# Changing a nanobody against a bacterial PqqD family protein

The target is a bacterial PqqD family protein: MEVNLNPTEARVNIPGDVLFHELDGEAVLLNLQTGKYFGLDPMGTRIWQYLVEYGSPGTVYNKLLEEYDVDAERLRADLLALVDQLEAHGLIRLDPSLDNHESKA

The starting nanobody, numbered sequentially rather than by an antibody scheme, is: QVQLQESGGGLVQAGGSLRLSCAASGQTSSILAMGWFRQAPGKEREFVALIFFEDGGTYYADSVQGRFTISRDNAETTVYLQMNSLKPEDTAVYYCAARLKLPAPGDEGELYWGQGTQVTVSS

A model of the two together, with the target as the first chain:
Amino acid sequence: MEVNLNPTEARVNIPGDVLFHELDGEAVLLNLQTGKYFGLDPMGTRIWQYLVEYGSPGTVYNKLLEEYDVDAERLRADLLALVDQLEAHGLIRLDPSLDNHESKA
Amino acid sequence: QVQLQESGGGLVQAGGSLRLSCAASGQTSSILAMGWFRQAPGKEREFVALIFFEDGGTYYADSVQGRFTISRDNAETTVYLQMNSLKPEDTAVYYCAARLKLPAPGDEGELYWGQGTQVTVSS
């Protein structure tokens, strides 16, 4: 399974049947359709919240760089790894964003 | 291992009430959340309500919000579903479910199911 190397070109869609429950800065995600469960540590919880708000991993990446004093390469790797795990667990769906990529000739 | 036993199902008139119980036994100290799902004939199983044990947080399907209340006996691992203002479309087999705590972030948790209890709402 390959991680998308162009995160700004993907859109995150969250199924309406995914429950988010935050507890003490961490969170759990529950797919209400399948019953699958996924735990998030504090950084993962923040990433999830931004994914819900902005829908674009590229936008989330830039927001986190502005908000935290973190290594950019490490952040990118961690973000992409989490997005990949969330997709594998059926907690998000990734769609390519092709509609605004090229202007008409 | 966790075992779940539902009780309290039955036949009730539309507009009436029922209270379901689910008792958990076995390794209950690892339970993260318990709740209820239901399955009507010819339909997929659907979420009804869930309560998290650690903080008491509750969640409901839109179709039951305001009519159903999930609660828990703090001294026991028993969860209740108070069902008010029942409608014929609430007719289903109701399953108790328990979700166990995960040992690490990103791990899938185990989900345990009861045997089910029939609720029939007549007009």
């Amino acid at each position: 399974m390959e991680v998308n190397l162009n995160p700004t070109e993907a859109r995150v869609n969250i199924p309406g049947d995914v429950l988010f429950h935050e507890l003490d800065g961490e969170a759990v995600l529950l797919n209400l359709q399948t019953g699958k469960y996924f735990g998030l540590d504090p950084m993962g919880t923040r990433i999830w919240q931004y994914l819900v708000e902005y829908g674009s991993p590229g936008t989330v990446y830039n927001k986190l760089l502005e908000e935290y004093d973190v290594d950019a390469e490490r952040l990118r790797a961690d973000l992409l790894a989490l997005v990949d795990q969330l997709e594998a667990h059926g907690l998000i769906r990734l769609d390519p964003s092709l509609d605004n990529h090229e202007s008409k000739a | 291992q966790v075992q779940l036993q539902e009780s309290g199902g039955g036949l009730v008139q539309a507009g009436g009430s029922l209270r379901l119980s689910c008792a958990a036994s076995g390794q209950t100290s690892s339970i993260l959340a318990m709740g209820w799902f239901r399955q009507a004939p010819g339909k997929e199983r659907e979420f009804v309500a869930l309560i998290f044990f650690e903080d008491g947080g509750t969640y409901y399907a839109d179709s039951v919000q305001g009519r159903f209340t999930i609660s828990r006996d703090n001294a026991e691992t028993t969860v209740y579903l108070q069902m008010n203002s029942l409608k014929p479309e609430d007719t289903a087999v109701y399953y108790c479910a328990a979700r166990l705590k995960l040992p690490a972030p990103g791990d899938e948790g185990e989900l345990y199911w009861g045997q089910g209890t029939q609720v029939t709402v007549s007009s």

All structures and outcomes here are computed, not measured, and real binding may differ.

## Ala104Ser and Gly106Ser

Problem: What happens when the binder's CDR3 takes Ala104Ser and Gly106Ser?

Solution: The pair is predicted to be highly advantageous, and this variant becomes the working design. Position 104 has no stable target contact before or after. Position 106 trades a backbone hydrogen bond to target His89 for a light touch on Gly39 and Asp41. Binder Asp107 and Gly109 gain backbone hydrogen bonds with target Gly39 and Tyr37, suggesting that the loop fits better along the target strand.

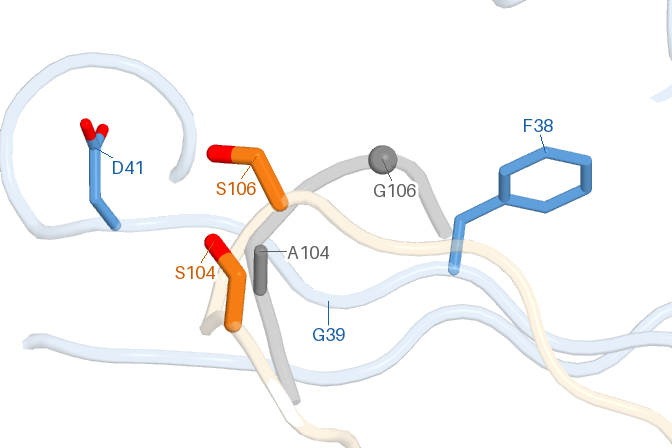
Ala104Ser and Gly106Ser, with old side chains gray, new ones orange, and target Phe38, Gly39 and Asp41 blue. Dashes in these pictures mark polar contacts in a single prediction; the text counts only contacts that most of the models share.

## Glu110Leu

Problem: How does Glu110Leu in CDR3 fare?

Solution: It is predicted to be severely damaging and is dropped. Glu110 rests against target Lys36, whereas leucine only grazes Thr34 and Gly35. The binder shifts, and its Leu100 loses a backbone hydrogen bond to target Tyr37. A negative side chain probably suits the positive lysine better.

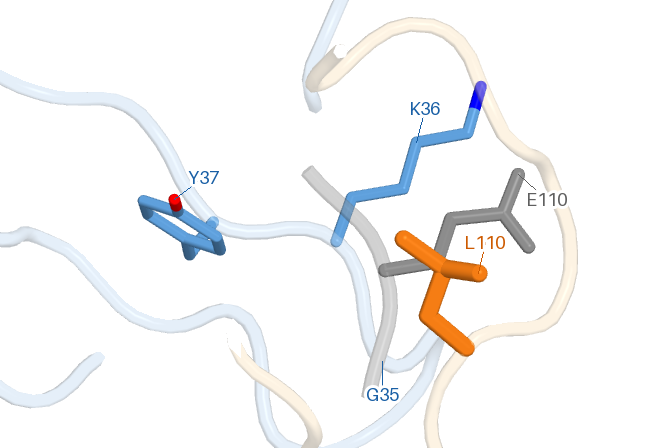
Glu110Leu beside target Gly35, Lys36 and Tyr37.

## Leu102Ala and Ser106Thr

Problem: What follows from combining Leu102Ala and Ser106Thr in CDR3?

Solution: The variant is predicted to be strongly deleterious, so neither change stays. Alanine still meets target Tyr37, but position 106 moves from the edge of target Gly39 and Asp41 to brush Gln85 and His89. Binder Leu100 loses its bond to Tyr37. Either change could be unsettling the loop.

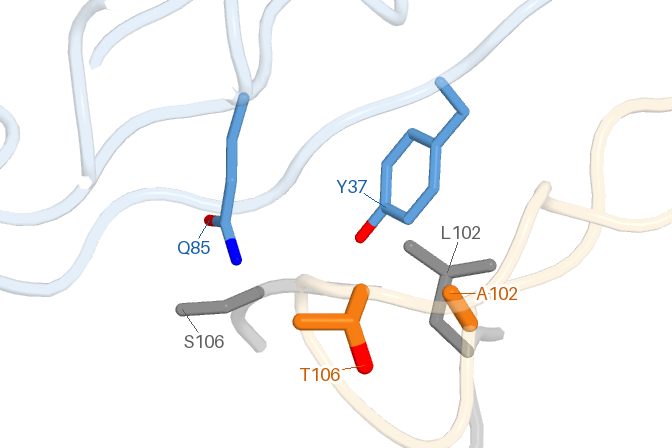
Leu102Ala and Ser106Thr with target Tyr37 and Gln85, the old binder overlaid on the new pose.

## Asp55Gly and Leu102Val

Problem: What do Asp55Gly in CDR2 and Leu102Val in CDR3 do together?

Solution: They are predicted to be very damaging and are discarded. Asp55 hydrogen-bonds to target His21 and lies against Leu23, while glycine keeps only a faint contact with Leu23. Valine, shorter than leucine, loses target Tyr37, and the binder shifts. Both loops give up contacts, so the blame cannot be apportioned.

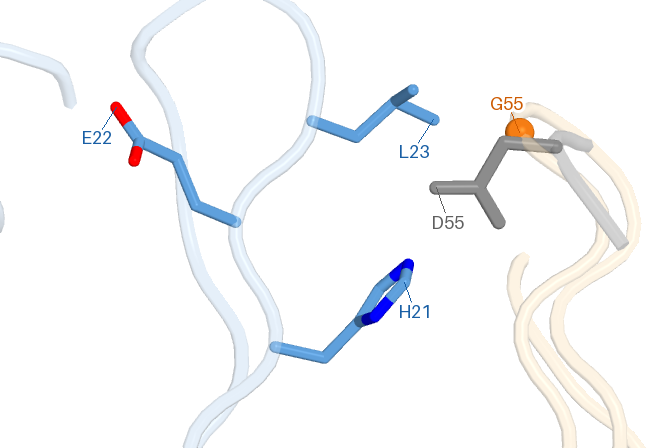
Asp55Gly near target His21, Glu22 and Leu23.

## Gly57Leu and Ser106Gly

Problem: What if Gly57Leu in CDR2 accompanies Ser106Gly, which restores the starting residue in CDR3?

Solution: This is predicted to be beneficial, and both changes enter the working design. Leu57 settles against target His21, which glycine scarcely reaches. Gly106 forms a backbone hydrogen bond with target Gly39, and binder Glu108 gains contact with target Lys36. Glycine's flexibility may let the loop approach the strand, though this variant does not separate the changes.

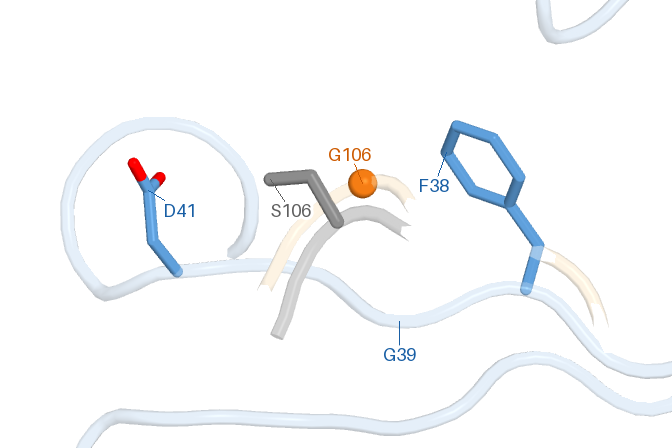
Ser106Gly alongside target Phe38, Gly39 and Asp41.

## Asp55Leu

Problem: How does the working design respond to Asp55Leu in CDR2?

Solution: The change is predicted to be deleterious, and Asp55 stays. Leucine keeps the contact with target Leu23, but its side chain cannot hydrogen-bond to His21. Binder Tyr59 loses its bond to that histidine too. New contacts, including a salt bridge from binder Arg99 to target Glu26, apparently do not compensate.

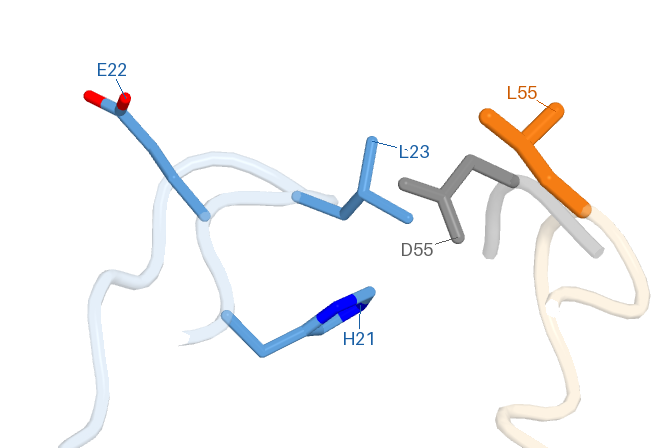
Asp55Leu with target His21, Glu22 and Leu23.

## Glu110Leu with Leu57 and Gly106 in place

Problem: What does Glu110Leu do in the present working design?

Solution: It is again predicted to be severely damaging and is left out. This time leucine does reach target Lys36, but binder Leu100 and Leu102 lose their contacts with target Tyr37, and Leu111 loses target Leu30. Touching the lysine seems insufficient without glutamate's charge or polarity.

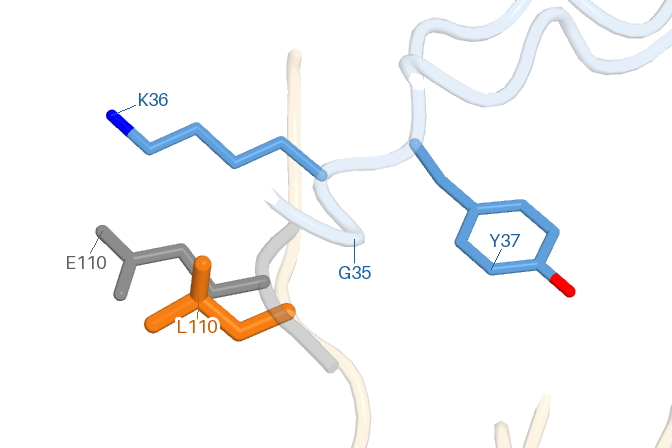
Glu110Leu and the target's Gly35, Lys36 and Tyr37.

## Leu111Ile

Problem: What is the effect of Leu111Ile, an exchange of isomers in CDR3?

Solution: It is predicted to be highly deleterious, so leucine remains. Leu111 nestles against target Leu30, Gly35 and Tyr37 and shares a backbone hydrogen bond with Gly35. Isoleucine only touches Gly35, without that bond. Branching next to the backbone probably fits this site poorly, despite the similar size and hydrophobicity.

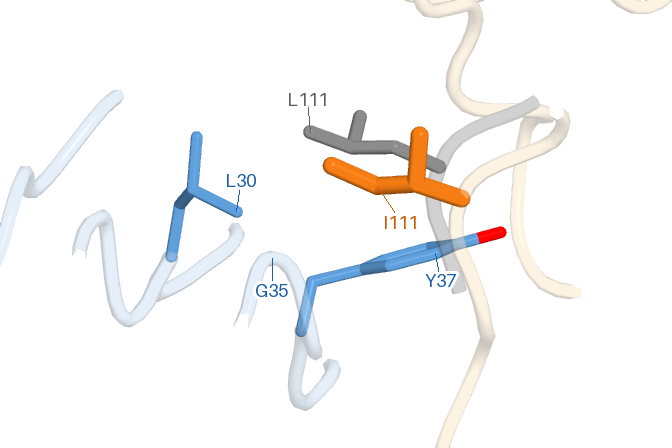
Leu111Ile among target Leu30, Gly35 and Tyr37.

## Asp55Ile and Pro105Met

Problem: What comes of Asp55Ile in CDR2 with Pro105Met in CDR3?

Solution: The pair is predicted to be very damaging and is rejected. In the working design, Asp55 engages target His21 and Leu23, and Pro105 leans on target Asp41. The variant cannot be placed reliably on the target, so its contacts offer no explanation. Losing aspartate's hydrogen bond or proline's rigidity could contribute.

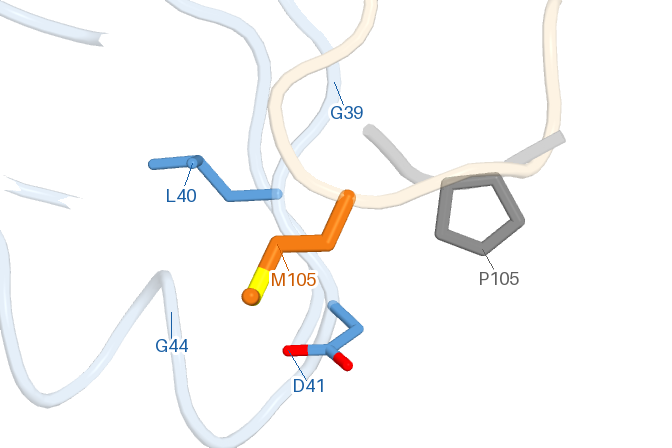
Pro105Met with target Gly39, Leu40, Asp41 and Gly44.

## Phe52Leu and Arg99Tyr

Problem: How do Phe52Leu in CDR2 and Arg99Tyr in CDR3 fare?

Solution: Together they are predicted to be strongly deleterious, and neither is kept. Phe52 spans target Leu19, His21 and Val28, while leucine reaches only His21. Position 99 keeps target Tyr37 and exchanges Val28 for Leu30. Binder Leu57 and Tyr59 also lose interactions with His21. Removing the phenyl ring may loosen this cluster, but Tyr99 could share responsibility.

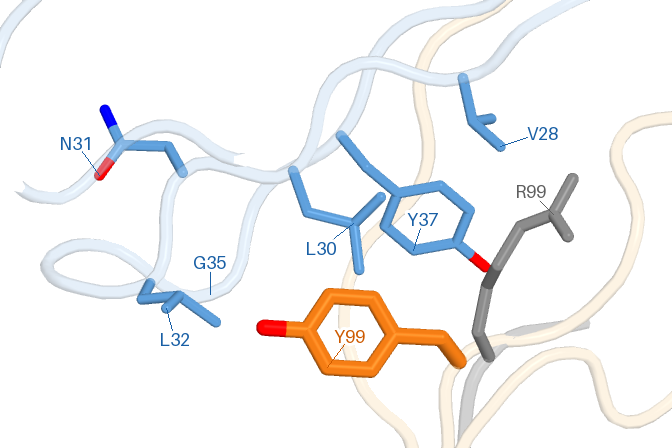
Arg99Tyr amid target residues including Val28, Leu30 and Tyr37.

## Leu111Gly

Problem: What happens when Leu111Gly removes this CDR3 side chain?

Solution: The change is predicted to be damaging and is not adopted. Leucine's contacts with target Leu30 and Gly35 disappear, including the backbone bond, leaving a slight touch on Tyr37. Lost hydrophobic packing is a likely cause. The contacts do not clearly explain why glycine costs less than isoleucine.

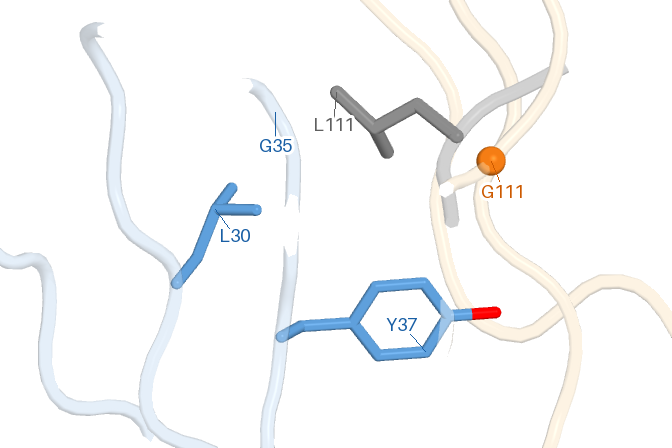
Leu111Gly beside target Leu30, Gly35 and Tyr37.

## Glu108Gln

Problem: What does Glu108Gln, an acid-to-amide change in CDR3, do?

Solution: It is predicted to be severely deleterious, and Glu108 is retained. Glutamate touches target Lys36 and His89. Glutamine stays against His89 and hydrogen-bonds to it but leaves Lys36, while binder Phe52 loses target Val28. Because the side chains are so alike in shape, the missing negative charge is the likeliest reason.

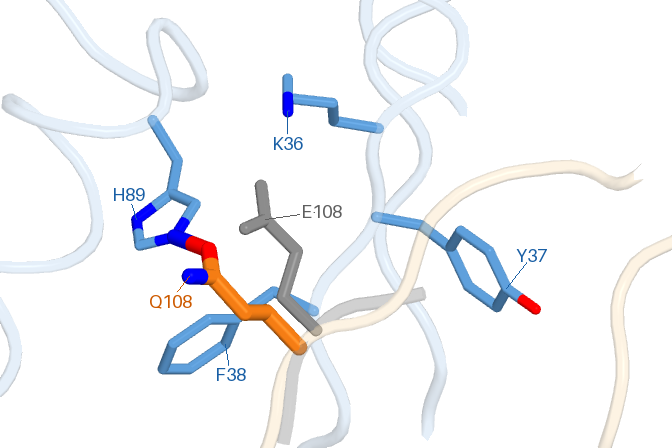
Glu108Gln with target Lys36, Tyr37, Phe38 and His89.

## Arg99Met

Problem: How does Arg99Met in CDR3 affect the design?

Solution: It is predicted to be advantageous and joins the working design. Methionine keeps arginine's contacts with target Val28 and Tyr37 and adds Leu30, while binder Leu32 gains Val28. A flexible, uncharged chain plausibly suits this hydrophobic patch. Binder Glu108 loses its contact with target Lys36, so that contact alone seems not to explain glutamate's value.

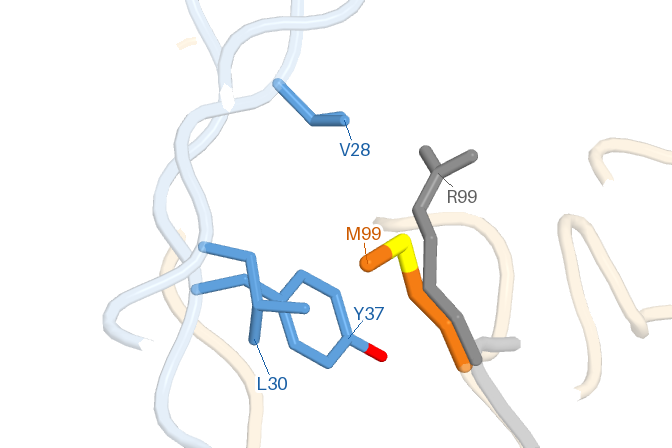
Arg99Met next to target Val28, Leu30 and Tyr37.

## Leu57Gly

Problem: What if Leu57Gly returns this CDR2 position to its starting residue?

Solution: The reversal is predicted to be neutral, and the working design keeps Leu57. Contact with target His21 becomes faint at no evident cost. This suggests that the earlier gain from Gly57Leu and Ser106Gly owes more to Gly106, although position 99 has changed since.

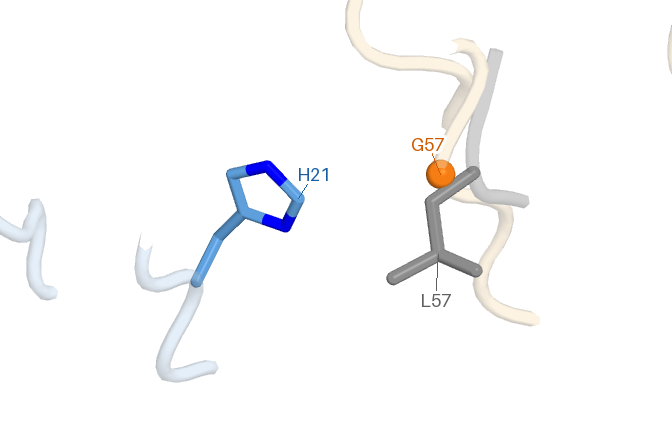
Leu57Gly beside target His21.

## Phe52Lys and Tyr59Gln

Problem: What results from Phe52Lys and Tyr59Gln, both in CDR2?

Solution: The variant is predicted to be highly damaging and is set aside. Lys52 keeps target His21 but loses Leu19 and Val28. Gln59 retains only Leu19, giving up tyrosine's hydrogen bonds to target His21 and the Phe20 backbone. Binder Asp55 also lets go of target His21 and Leu23. Flexible polar chains probably cover this surface less well than aromatic rings.

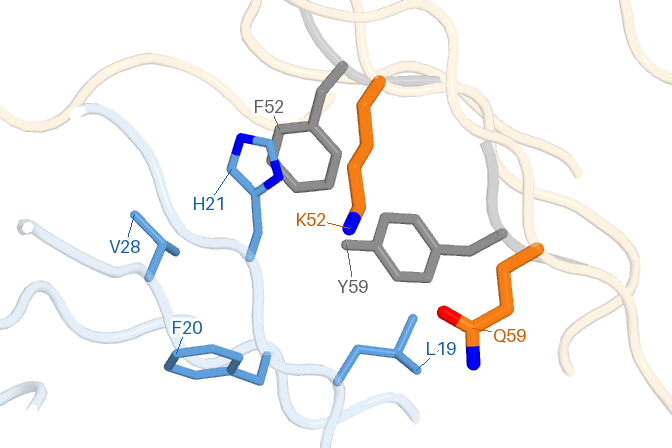
Phe52Lys and Tyr59Gln with target Leu19, Phe20, His21 and Val28.

## Leu32Phe and Leu111Thr

Problem: How does the binder fare with Leu32Phe in CDR1 and Leu111Thr in CDR3?

Solution: The combination is predicted to be deleterious and is not carried forward. Phe32 keeps target Val28 and adds Tyr37, though binder Phe52 loses Val28. Thr111 preserves the backbone bond with target Gly35 and also bonds to it through its hydroxyl, but loses Leu30 and Tyr37. That loss echoes the other changes at 111, although Phe32 may contribute.

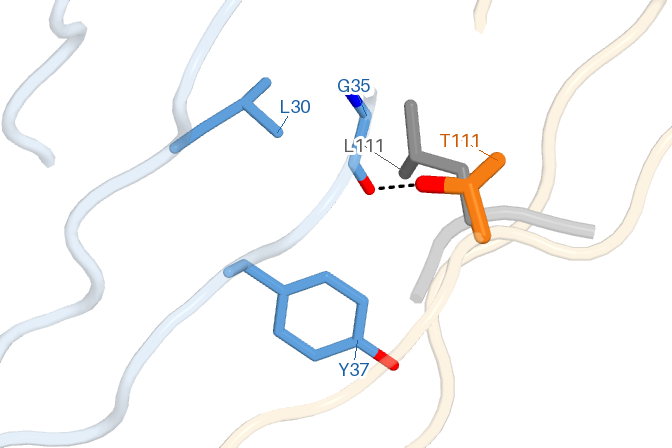
Leu111Thr near target Leu30, Gly35 and Tyr37.

## Leu32Ala

Problem: What does Leu32Ala in the binder's CDR1 do?

Solution: It is predicted to be tolerated, without a gain, so Leu32 stays. Leucine touches target Val28, whereas alanine has no lasting target contact. The contact may be dispensable because binder Phe52 and Met99 also cover Val28.

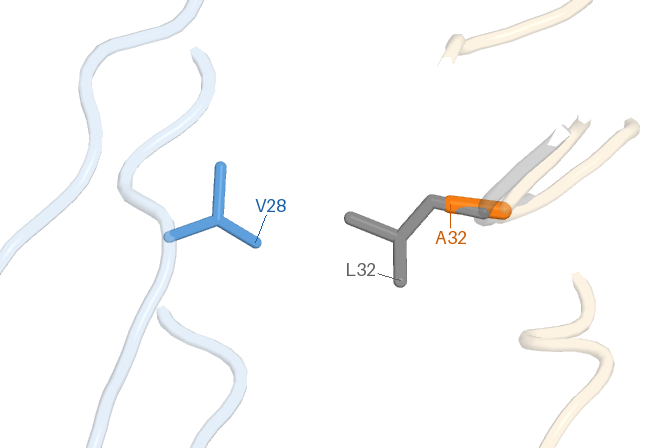
Leu32Ala with target Val28.

## Leu57Met

Problem: What is the effect of Leu57Met in CDR2?

Solution: The change is predicted to be neutral, leaving the working design as it is. Methionine lies against target His21 as leucine does. Together with the glycine variant, this suggests that position 57 asks little of its side chain.

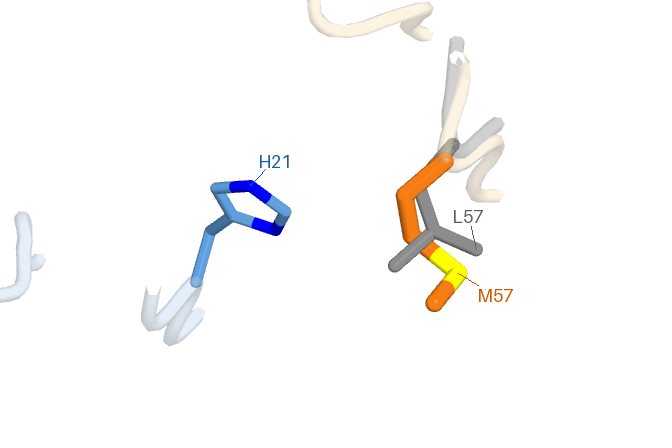
Leu57Met next to target His21.

## The final design and what the target wants

The best design overall carries Gly57Leu, Arg99Met and Ala104Ser: QVQLQESGGGLVQAGGSLRLSCAASGQTSSILAMGWFRQAPGKEREFVALIFFEDGLTYYADSVQGRFTISRDNAETTVYLQMNSLKPEDTAVYYCAAMLKLPSPGDEGELYWGQGTQVTVSS

Together these changes are predicted to be highly advantageous over the start, and the interface is modelled with confidence. Only Arg99Met shows a benefit in isolation. Ser104 may help shape CDR3, but it is never tested alone.

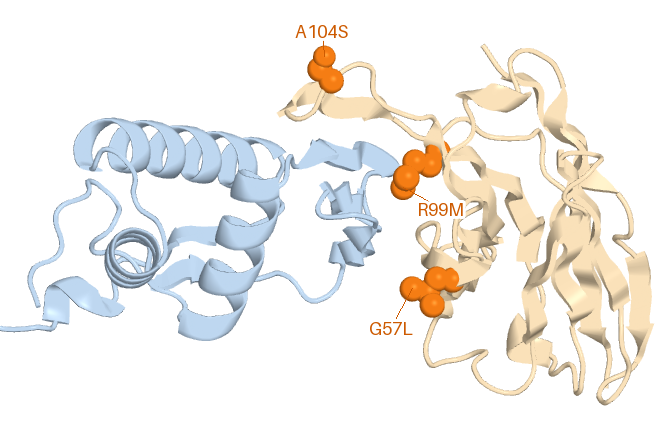
The whole final complex, with the target pale blue, the binder pale orange and side chains that differ from the start as orange spheres.

The predictions favor a CDR3 that runs along the target strand from Gly35 to Gly39, held by backbone hydrogen bonds from binder Leu100, Gly106, Asp107, Gly109 and Leu111. They favor methionine at 99 and leucine at 111 over the hydrophobic patch around target Leu30 and Tyr37, and glutamates at 108 and 110 near target His89 and Lys36.

In CDR2, they favor hydrogen bonds to target His21 from Asp55 and Tyr59, with aromatic Phe52 and Tyr59 covering target Leu19 and His21. The evidence for those rings, as for binder Leu102 and Pro105, comes only from paired changes. Binder positions 32 and 57 appear more forgiving.

The predictions disfavor removing the acids at 55, 108 or 110, shrinking or reshaping Leu111, and disturbing the backbone pairing between CDR3 and the target.